Q: The target is a bacterial four-helix bundle protein: MKFKFEKLIIWQKAMDFGEHIHQLVLKFPNYEMFGLSSQSRRAADSIALNLAEGSIDQSNPEQKRFVAYSIRSLAEVITCLHKSKRRNYITEDEFECIYEEAFNLMNMMVSFKRSIK

The starting binder is a nanobody, numbered sequentially along its chain: EVQLVESGGGLVQPGRSLTLSCAASGFLARWYRVGWYRQAPGKQRELVAAIKNDDTNYADSVKGRFTISRDNAKNSIYLQMNSLRPEDTALYYCARIFRRSRRLKVSVWGQGTQVTVSS

Predicted starting complex, target first:
């Protein structure tokens, strides 16, 4: 038995994305613990959390609102990834890999939001 | 210290099977496109098979005979090679692959493992 949101592909993808970000930031310097590492994790985790919250007992306008929050959180993660690359915490291939994942997730969330009447 | 270490190569007769293994260290292979290239004598390296998530890709010359897979618990990638032919003779390299400008590039190479198919 599963909650309805657990069956959403975008929620499943957001969960995987959050885990990928978590693994990536583990190698950041300790002085980023309350900086870029924390910012990246919080923003990435918010994506799935907002998708779940918007799916549970919400009107359609409210679900659209929560999906919009997830989209904004993904934009924040993209900014953190660029900062991580500029600070040499991640290599170019690591950046390109997770950036592709993020881009695909963004497209799926935008499409899902449009489908809500 | 990102590394890819291949094993399982050898000399086999045509029509036989062989399994290549690649152990990844310093990164989690599940998050990346990983695969196998090969280089026959006098030829350039060519992509044989790649896997990312559940998506696989194969060179036309090996489709139906070779299967790529990944074991996330062992952080390892495998190439099952069936119905081997003499033209499959090559040095096989494990690789971490990324897409840049719609082209595939290799960021990490293994040392290679030799596969020789001959009577």
């Amino acid at each position: 038995m599963k909650f309805k949101f657990e069956k959403l592909i975008i929620w499943q993808k957001a969960m995987d994305f959050g885990e990928h970000i978590h693994q990536l930031v583990l190698k950041f310097p300790n002085y980023e613990m309350f900086g870029l590492s924390s910012q990246s994790r919080r923003a990435a985790d918010s994506i799935a959390l907002n998708l779940a919250e918007g799916s549970i007992d919400q009107s359609n306008p409210e679900q659209k609102r929560f999906v919009a929050y997830s989209i904004r959180s993904l934009a924040e993660v993209i900014t953190c990834l660029h900062k991580s690359k500029r600070r040499n915490y991640i290599t170019e291939d690591e950046f390109e890999c997770i950036y592709e994942e993020a881009f695909n997730l963004m497209n799926m969330m935008v499409s899902f939001k449009r489908s809500i009447k | 210290e990102v590394q890819l270490v291949e094993s399982g190569g050898g000399l086999v007769q045509p029509g036989r099977s062989l399994t290549l293994s690649c152990a990844a260290s310093g990164f989690l292979a599940r998050w990346y496109r990983v695969g196998w290239y090969r280089q026959a004598p006098g030829k350039q390296r060519e992509l044989v098979a790649a896997i990312k998530n559940d998506d696989t890709n194969y060179a036309d010359s090996v489709k139906g005979r070779f299967t790529i897979s990944r074991d996330n618990a062992k952080n390892s990638i495998y190439l099952q090679m069936n119905s081997l032919r003499p033209e499959d003779t090559a040095l096989y390299y494990c690789a971490r692959i990324f897409r840049r400008s719609r082209r595939l590039k290799v960021s990490v190479w293994g040392q290679g493992t030799q596969v020789t198919v001959s009577s």

How does it sit?

A: All structures and outcomes here are a model's predictions, unverified by measurement. The nanobody covers a largely helical, acidic surface. In its CDR1 loop, L28 rests on target Q23, W31 on target D16, E19 and H20, and Y32 on target E94 and C97. Binder R33 (CDR1) and K52 (CDR2) form salt bridges with target E100. In CDR3, R96 pairs with target D93, R100 pairs with target E92, F98 lies against target D93 and E96, and S107 hydrogen-bonds to target D93.

Q: Each candidate mutates the best binder so far, the template. In which direction do W31->F, K52->Y and N57->I push binding?

A: Upward, by prediction, making this the template. Binder F31 keeps tryptophan's contacts with a smaller ring. In CDR2, Y52 trades a salt bridge for glancing contacts, while position 57 still has no steady partner. These contacts don't explain the gain.

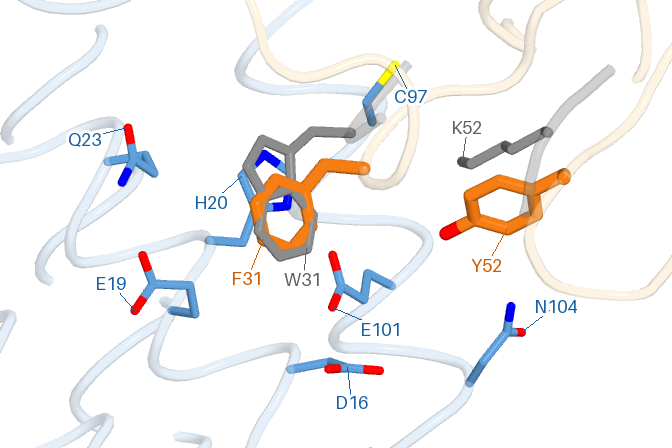
W31->F and K52->Y, old side chains gray and new ones orange, with target D16, E19, H20 and E101 in blue. These views use one predicted model apiece and draw its polar contacts as dashes; the discussion ignores those that don't recur across predictions.

Q: Would S107->R be worth keeping?

A: No, predicted binding declines sharply, and no reliable pose emerges. Arginine's charge should suit target D93, so its bulk is the likelier problem where serine fits closely.

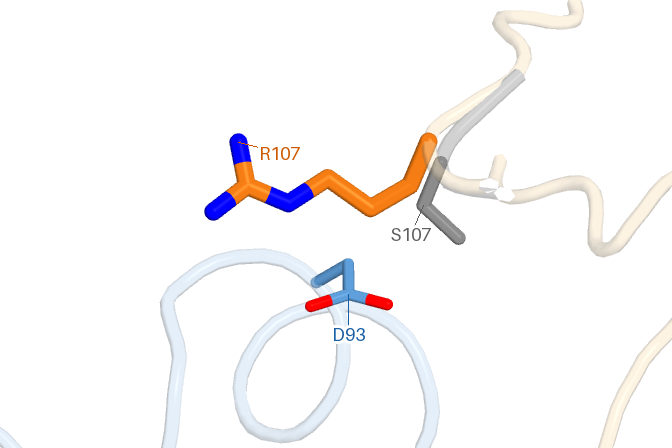
S107->R beside target D93.

Q: How's binding affected by F31->T, Y52->N and I97->Y?

A: Very negatively in the model, which cannot place the binder confidently. Binder Y52 and CDR3's I97 only graze the target in the template, so losing the F31 ring is a plausible, unisolated cause.

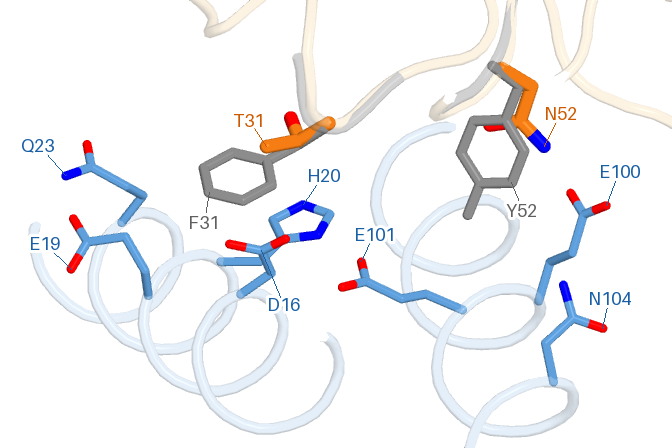
F31->T and Y52->N laid onto the template's pose, near target D16, H20 and E100.

Q: Any binding benefit from L28->F, R30->Y and F31->M?

A: None; they're a major predicted liability, with no dependable pose. They alter CDR1's packing on target Q23 and H20 and remove the charge that pairs binder R30 with target D16.

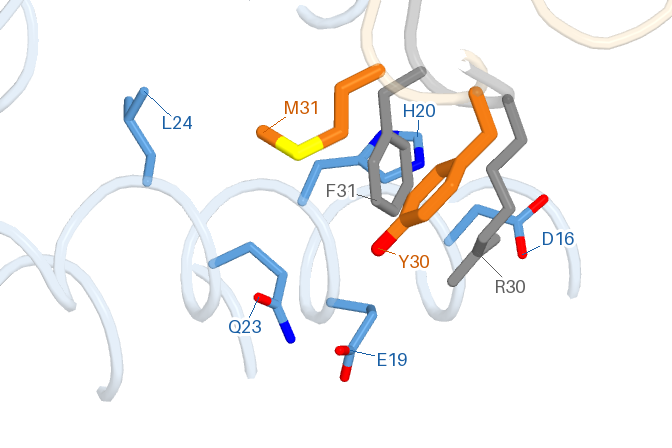
F31->M and R30->Y near target D16, E19 and H20.

Q: Which way does R96->L push binding?

A: Steeply downward in the prediction, leaving the pose uncertain. Leucine cannot replace the salt bridge to target D93, which suggests that this pairing is an anchor.

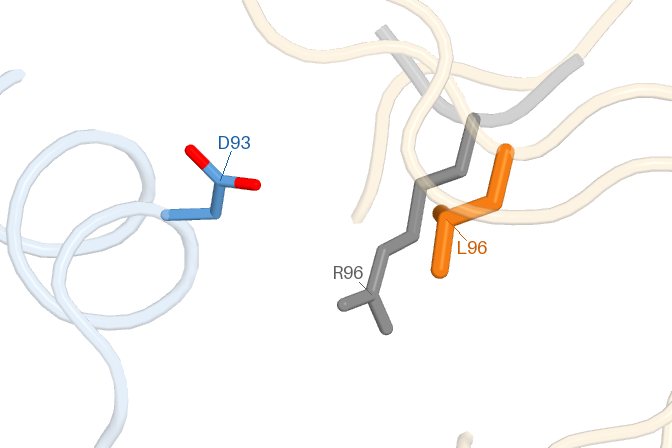
R96->L beside target D93.

Q: If Y32->N, R100->Q and S107->L were adopted, would they be worth keeping?

A: No, modelled binding falls heavily, without a convincing pose. The candidate gives up a ring against target C97, a charge beside target E92 and a hydroxyl at target D93, and any of these might matter.

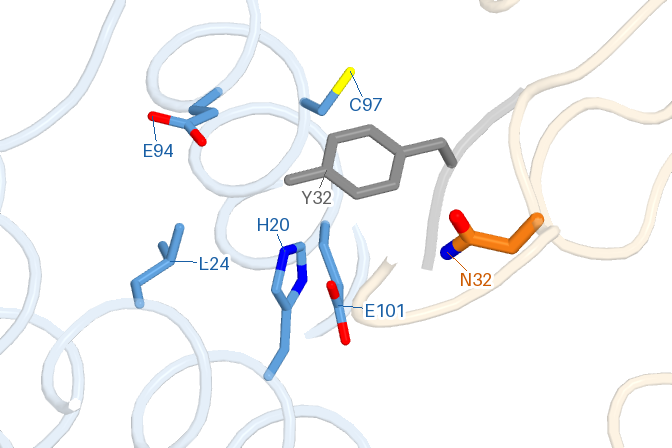
Y32->N laid onto the template's pose, near target H20, E94 and C97.

Q: How do F31->N, R96->H and R99->Q affect binding?

A: Very badly, by prediction, and placement is unresolved. Besides shedding a ring, the binder loses the CDR3 arginines that pair with target D93 and E100. Histidine, shorter and mostly neutral, is probably a poor substitute.

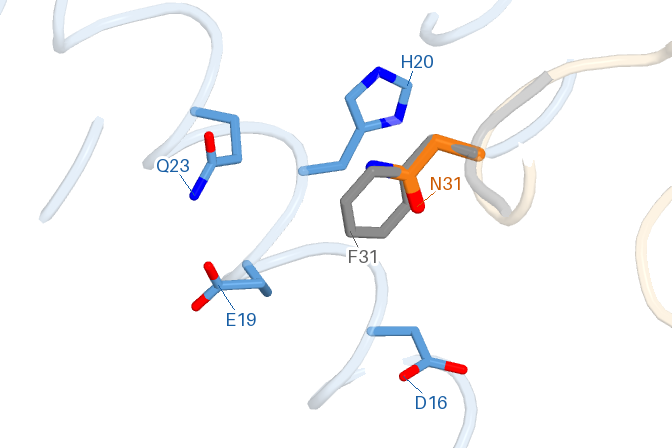
F31->N laid onto the template's pose, near target D16, E19 and H20.

Q: Any benefit from N53->S, F98->Y and R100->K?

A: Yes, a predicted benefit, and this becomes the template. In CDR2, S53 hydrogen-bonds to target K13, which asparagine only brushes, and Y52 now rests against target E100. Binder Y98 and K100 preserve their predecessors' packing and salt bridge. The added contacts may help, but no mutation is tested alone.

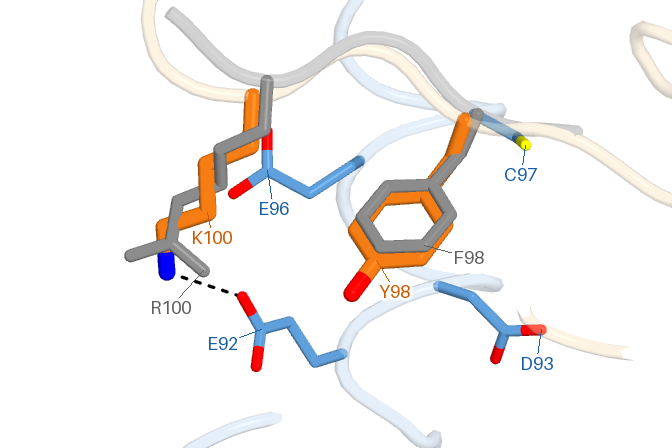
F98->Y and R100->K near target E92, D93 and E96.

Q: In which direction do F31->L, Y32->E and Y98->F push binding?

A: Far downward in the model, and the pose shifts. Binder L31 has no steady contact, and F98 lies on target E92 and E96, away from D93. Binder E32 sits near target E100, where like charges probably repel.

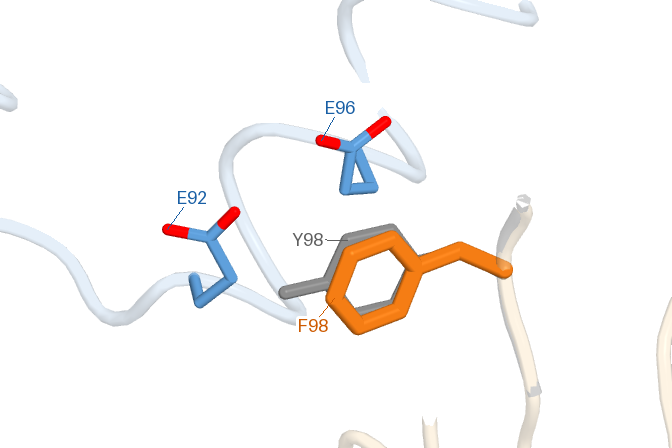
Y98->F near target E92 and E96, with the template laid onto the candidate's pose.

Q: Are F31->W, K100->R and L104->Y worth adopting?

A: No, predicted binding declines. Binder W31 packs against target E19 and H20 but misses D16. In CDR3, R100 keeps the bridge to target E92, and position 104 stays unengaged. The lost packing may account for the decline.

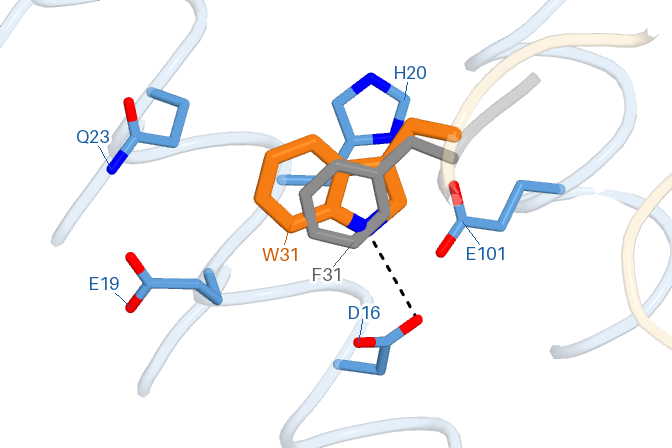
F31->W near target D16, E19 and H20.

Q: How's binding affected by R30->H, I97->M and K100->H?

A: Very negatively, the model predicts. Binder H30 loses the bridge to target D16, H100 keeps only a hydrogen bond to target E92, and M97 still just grazes target C97. Binder R99 also loses its bridge to target E100, so weakened charge pairing seems responsible.

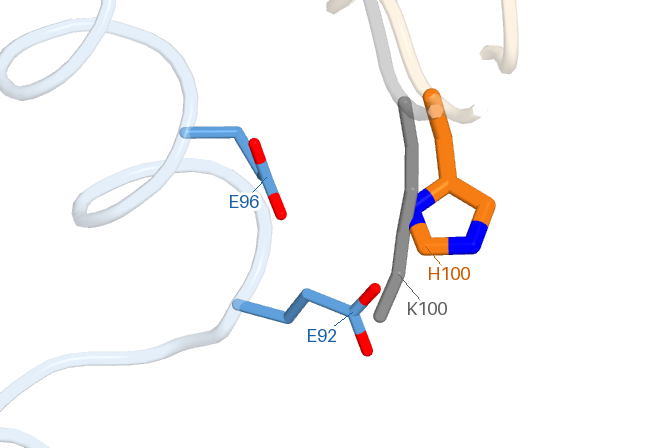
K100->H near target E92 and E96.

Q: Any binding benefit from S107->G?

A: Yes, a computed gain, and the template takes it on. Glycine gives up the hydrogen bond to target D93, but binder Y32 gains packing and a hydrogen bond with target H20, and binder R96 adds a bridge to target E94. Binder Y52 and K100 lose some packing, and S53 its bond to target K13. Removing the side chain may let the loops settle more favorably.

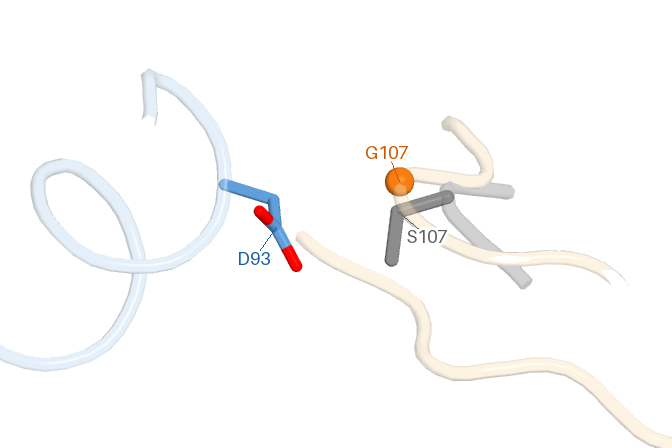
S107->G beside target D93.

Q: Where do R30->M, F31->Y and V108->D send binding?

A: Sharply downward, by prediction, with no trustworthy pose. Methionine cannot bridge to target D16, tyrosine adds a hydroxyl to a packed ring, and the new CDR3 aspartate may repel target D93.

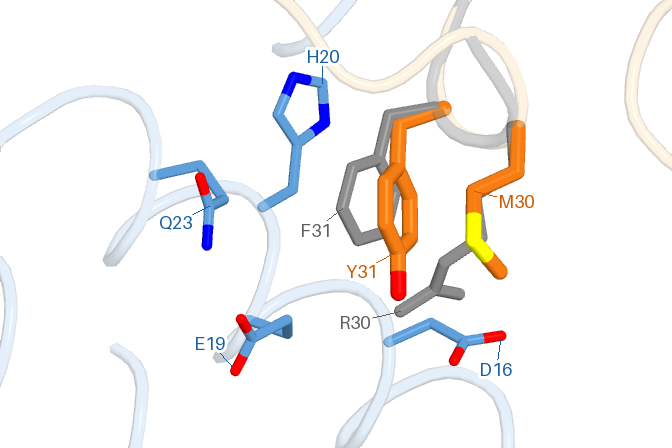
F31->Y and R30->M laid onto the template's pose, near target D16, E19 and H20.

Q: Would F31->W, Y98->F and G107->L be worth keeping?

A: No, expected binding drops greatly and the pose is unclear. Binder W31 and F98 both fit in the starting design, so suspicion falls on leucine crowding target D93.

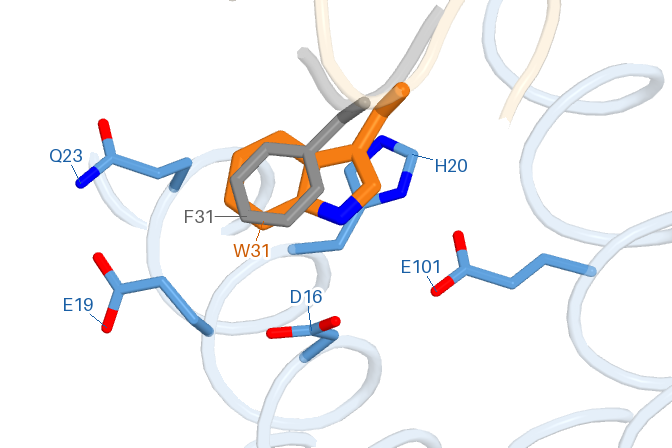
F31->W near target D16, H20 and Q23.

Q: How does Y32->R affect binding?

A: Very negatively in the prediction. The binder adopts a different pose, with arginine bridging to target E100. That apparently cannot replace tyrosine's fit against target H20, E94 and C97, even on an acidic surface.

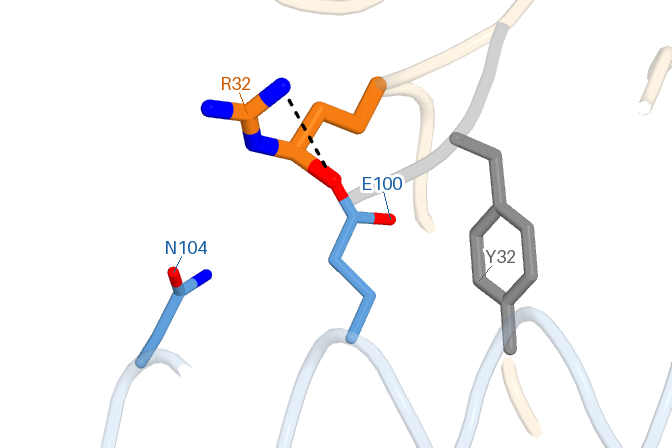
Y32->R near target E100 and N104, with the template laid onto the candidate's pose.

Q: Any gain from Y32->M, R99->Y and V108->H?

A: None; the predicted cost is large. Binder M32 holds none of tyrosine's contacts steadily, Y99 forfeits the bridge to target E100, and H108, like valine, skims target D93. Binder F31 and R96 lose contacts too, suggesting that the disturbance spreads.

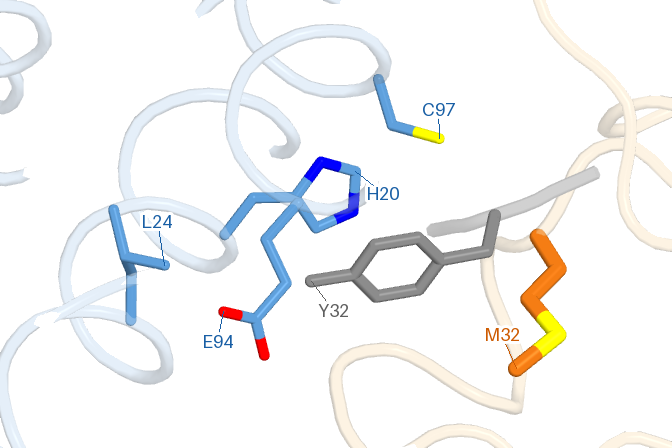
Y32->M near target H20, E94 and C97.

Q: Which way do R30->K, F31->N and G107->W push binding?

A: Far downward in the model, with no credible placement. Lysine retains the charge facing target D16, so the missing ring at binder position 31 or the bulk at 107 seems more likely to blame.

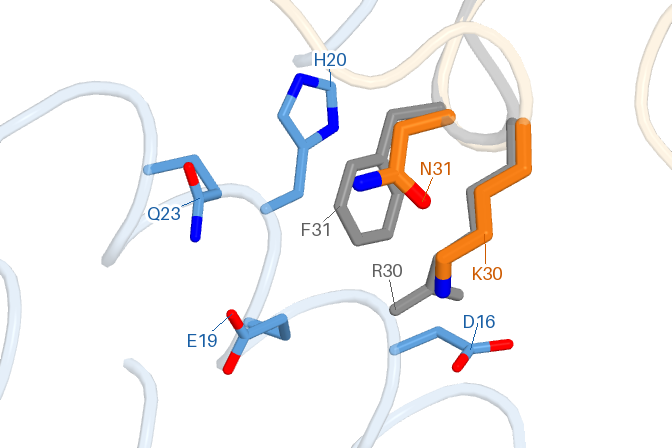
F31->N and R30->K laid onto the template's pose, near target D16, E19 and H20.

Q: Should F31->Y, Y32->G and Y98->K be kept?

A: No, predicted binding falls steeply and the pose shifts. Binder Y31 retains packing only on target H20, K98 only on target D93, and G32 scarcely reaches target C97. Bridges to target D16 and E94 vanish too. Removing two rings probably unseats the loops.

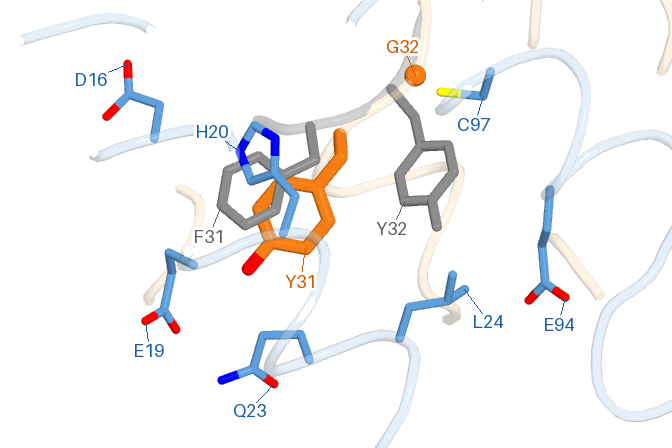
F31->Y and Y32->G near target H20, E94 and C97.

Q: How's binding affected by L28->S, F31->L and Y98->S?

A: Very negatively, as modelled. In a shifted pose, binder S28 loses target Q23, L31 slides toward target Q23 and L24, and S98 offers a hydrogen bond to target D93 in place of broad packing. The smaller side chains seem unable to hold the original alignment.

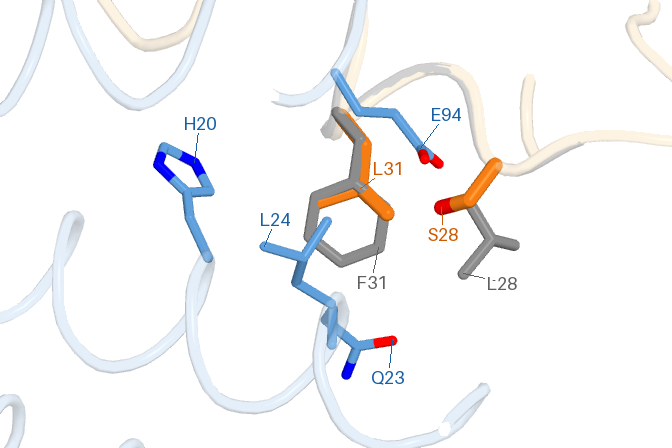
F31->L and L28->S near target H20, Q23 and L24, with the template laid onto the candidate's pose.

Q: Which design comes out best overall?

A: The one carrying W31->F, K52->Y, N53->S, N57->I, F98->Y, R100->K and S107->G. Its predicted binding is far better than the starting design's, with moderate confidence in the interface.

Its sequence is: EVQLVESGGGLVQPGRSLTLSCAASGFLARFYRVGWYRQAPGKQRELVAAIYSDDTIYADSVKGRFTISRDNAKNSIYLQMNSLRPEDTALYYCARIYRKSRRLKVGVWGQGTQVTVSS

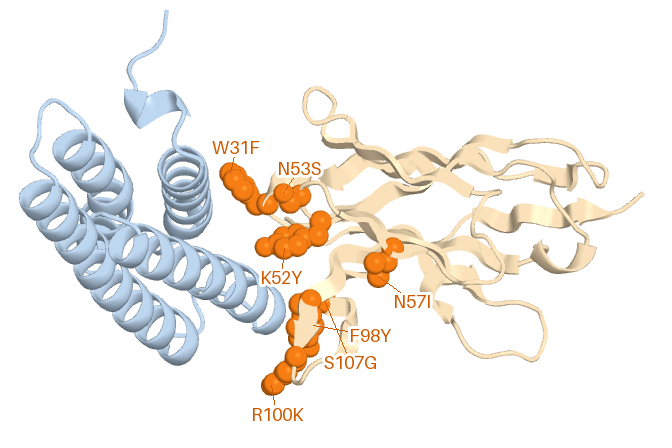
The final complex, target pale blue and binder pale orange, with side chains that differ from the start as orange spheres.

Q: What does this target want from a binder?

A: The predictions favor aromatic packing surrounded by well-placed positive charges. Binder R30 pairs with target D16, R33 and R99 with target E100, R96 with target D93 and E94, and K100 with target E92. For packing, they favor binder L28 on target Q23, F31 across target D16, E19 and H20, Y32 against target H20, E94 and C97, and Y98 over target E92, D93 and E96.

Single mutations support arginine at binder position 96, tyrosine at 32 and glycine at 107; the other preferences rest on combined mutations or contacts alone. The predictions argue against stripping those rings or charges, placing acidic side chains near the target's own, and adding bulk at binder position 107, even when it brings a complementary charge.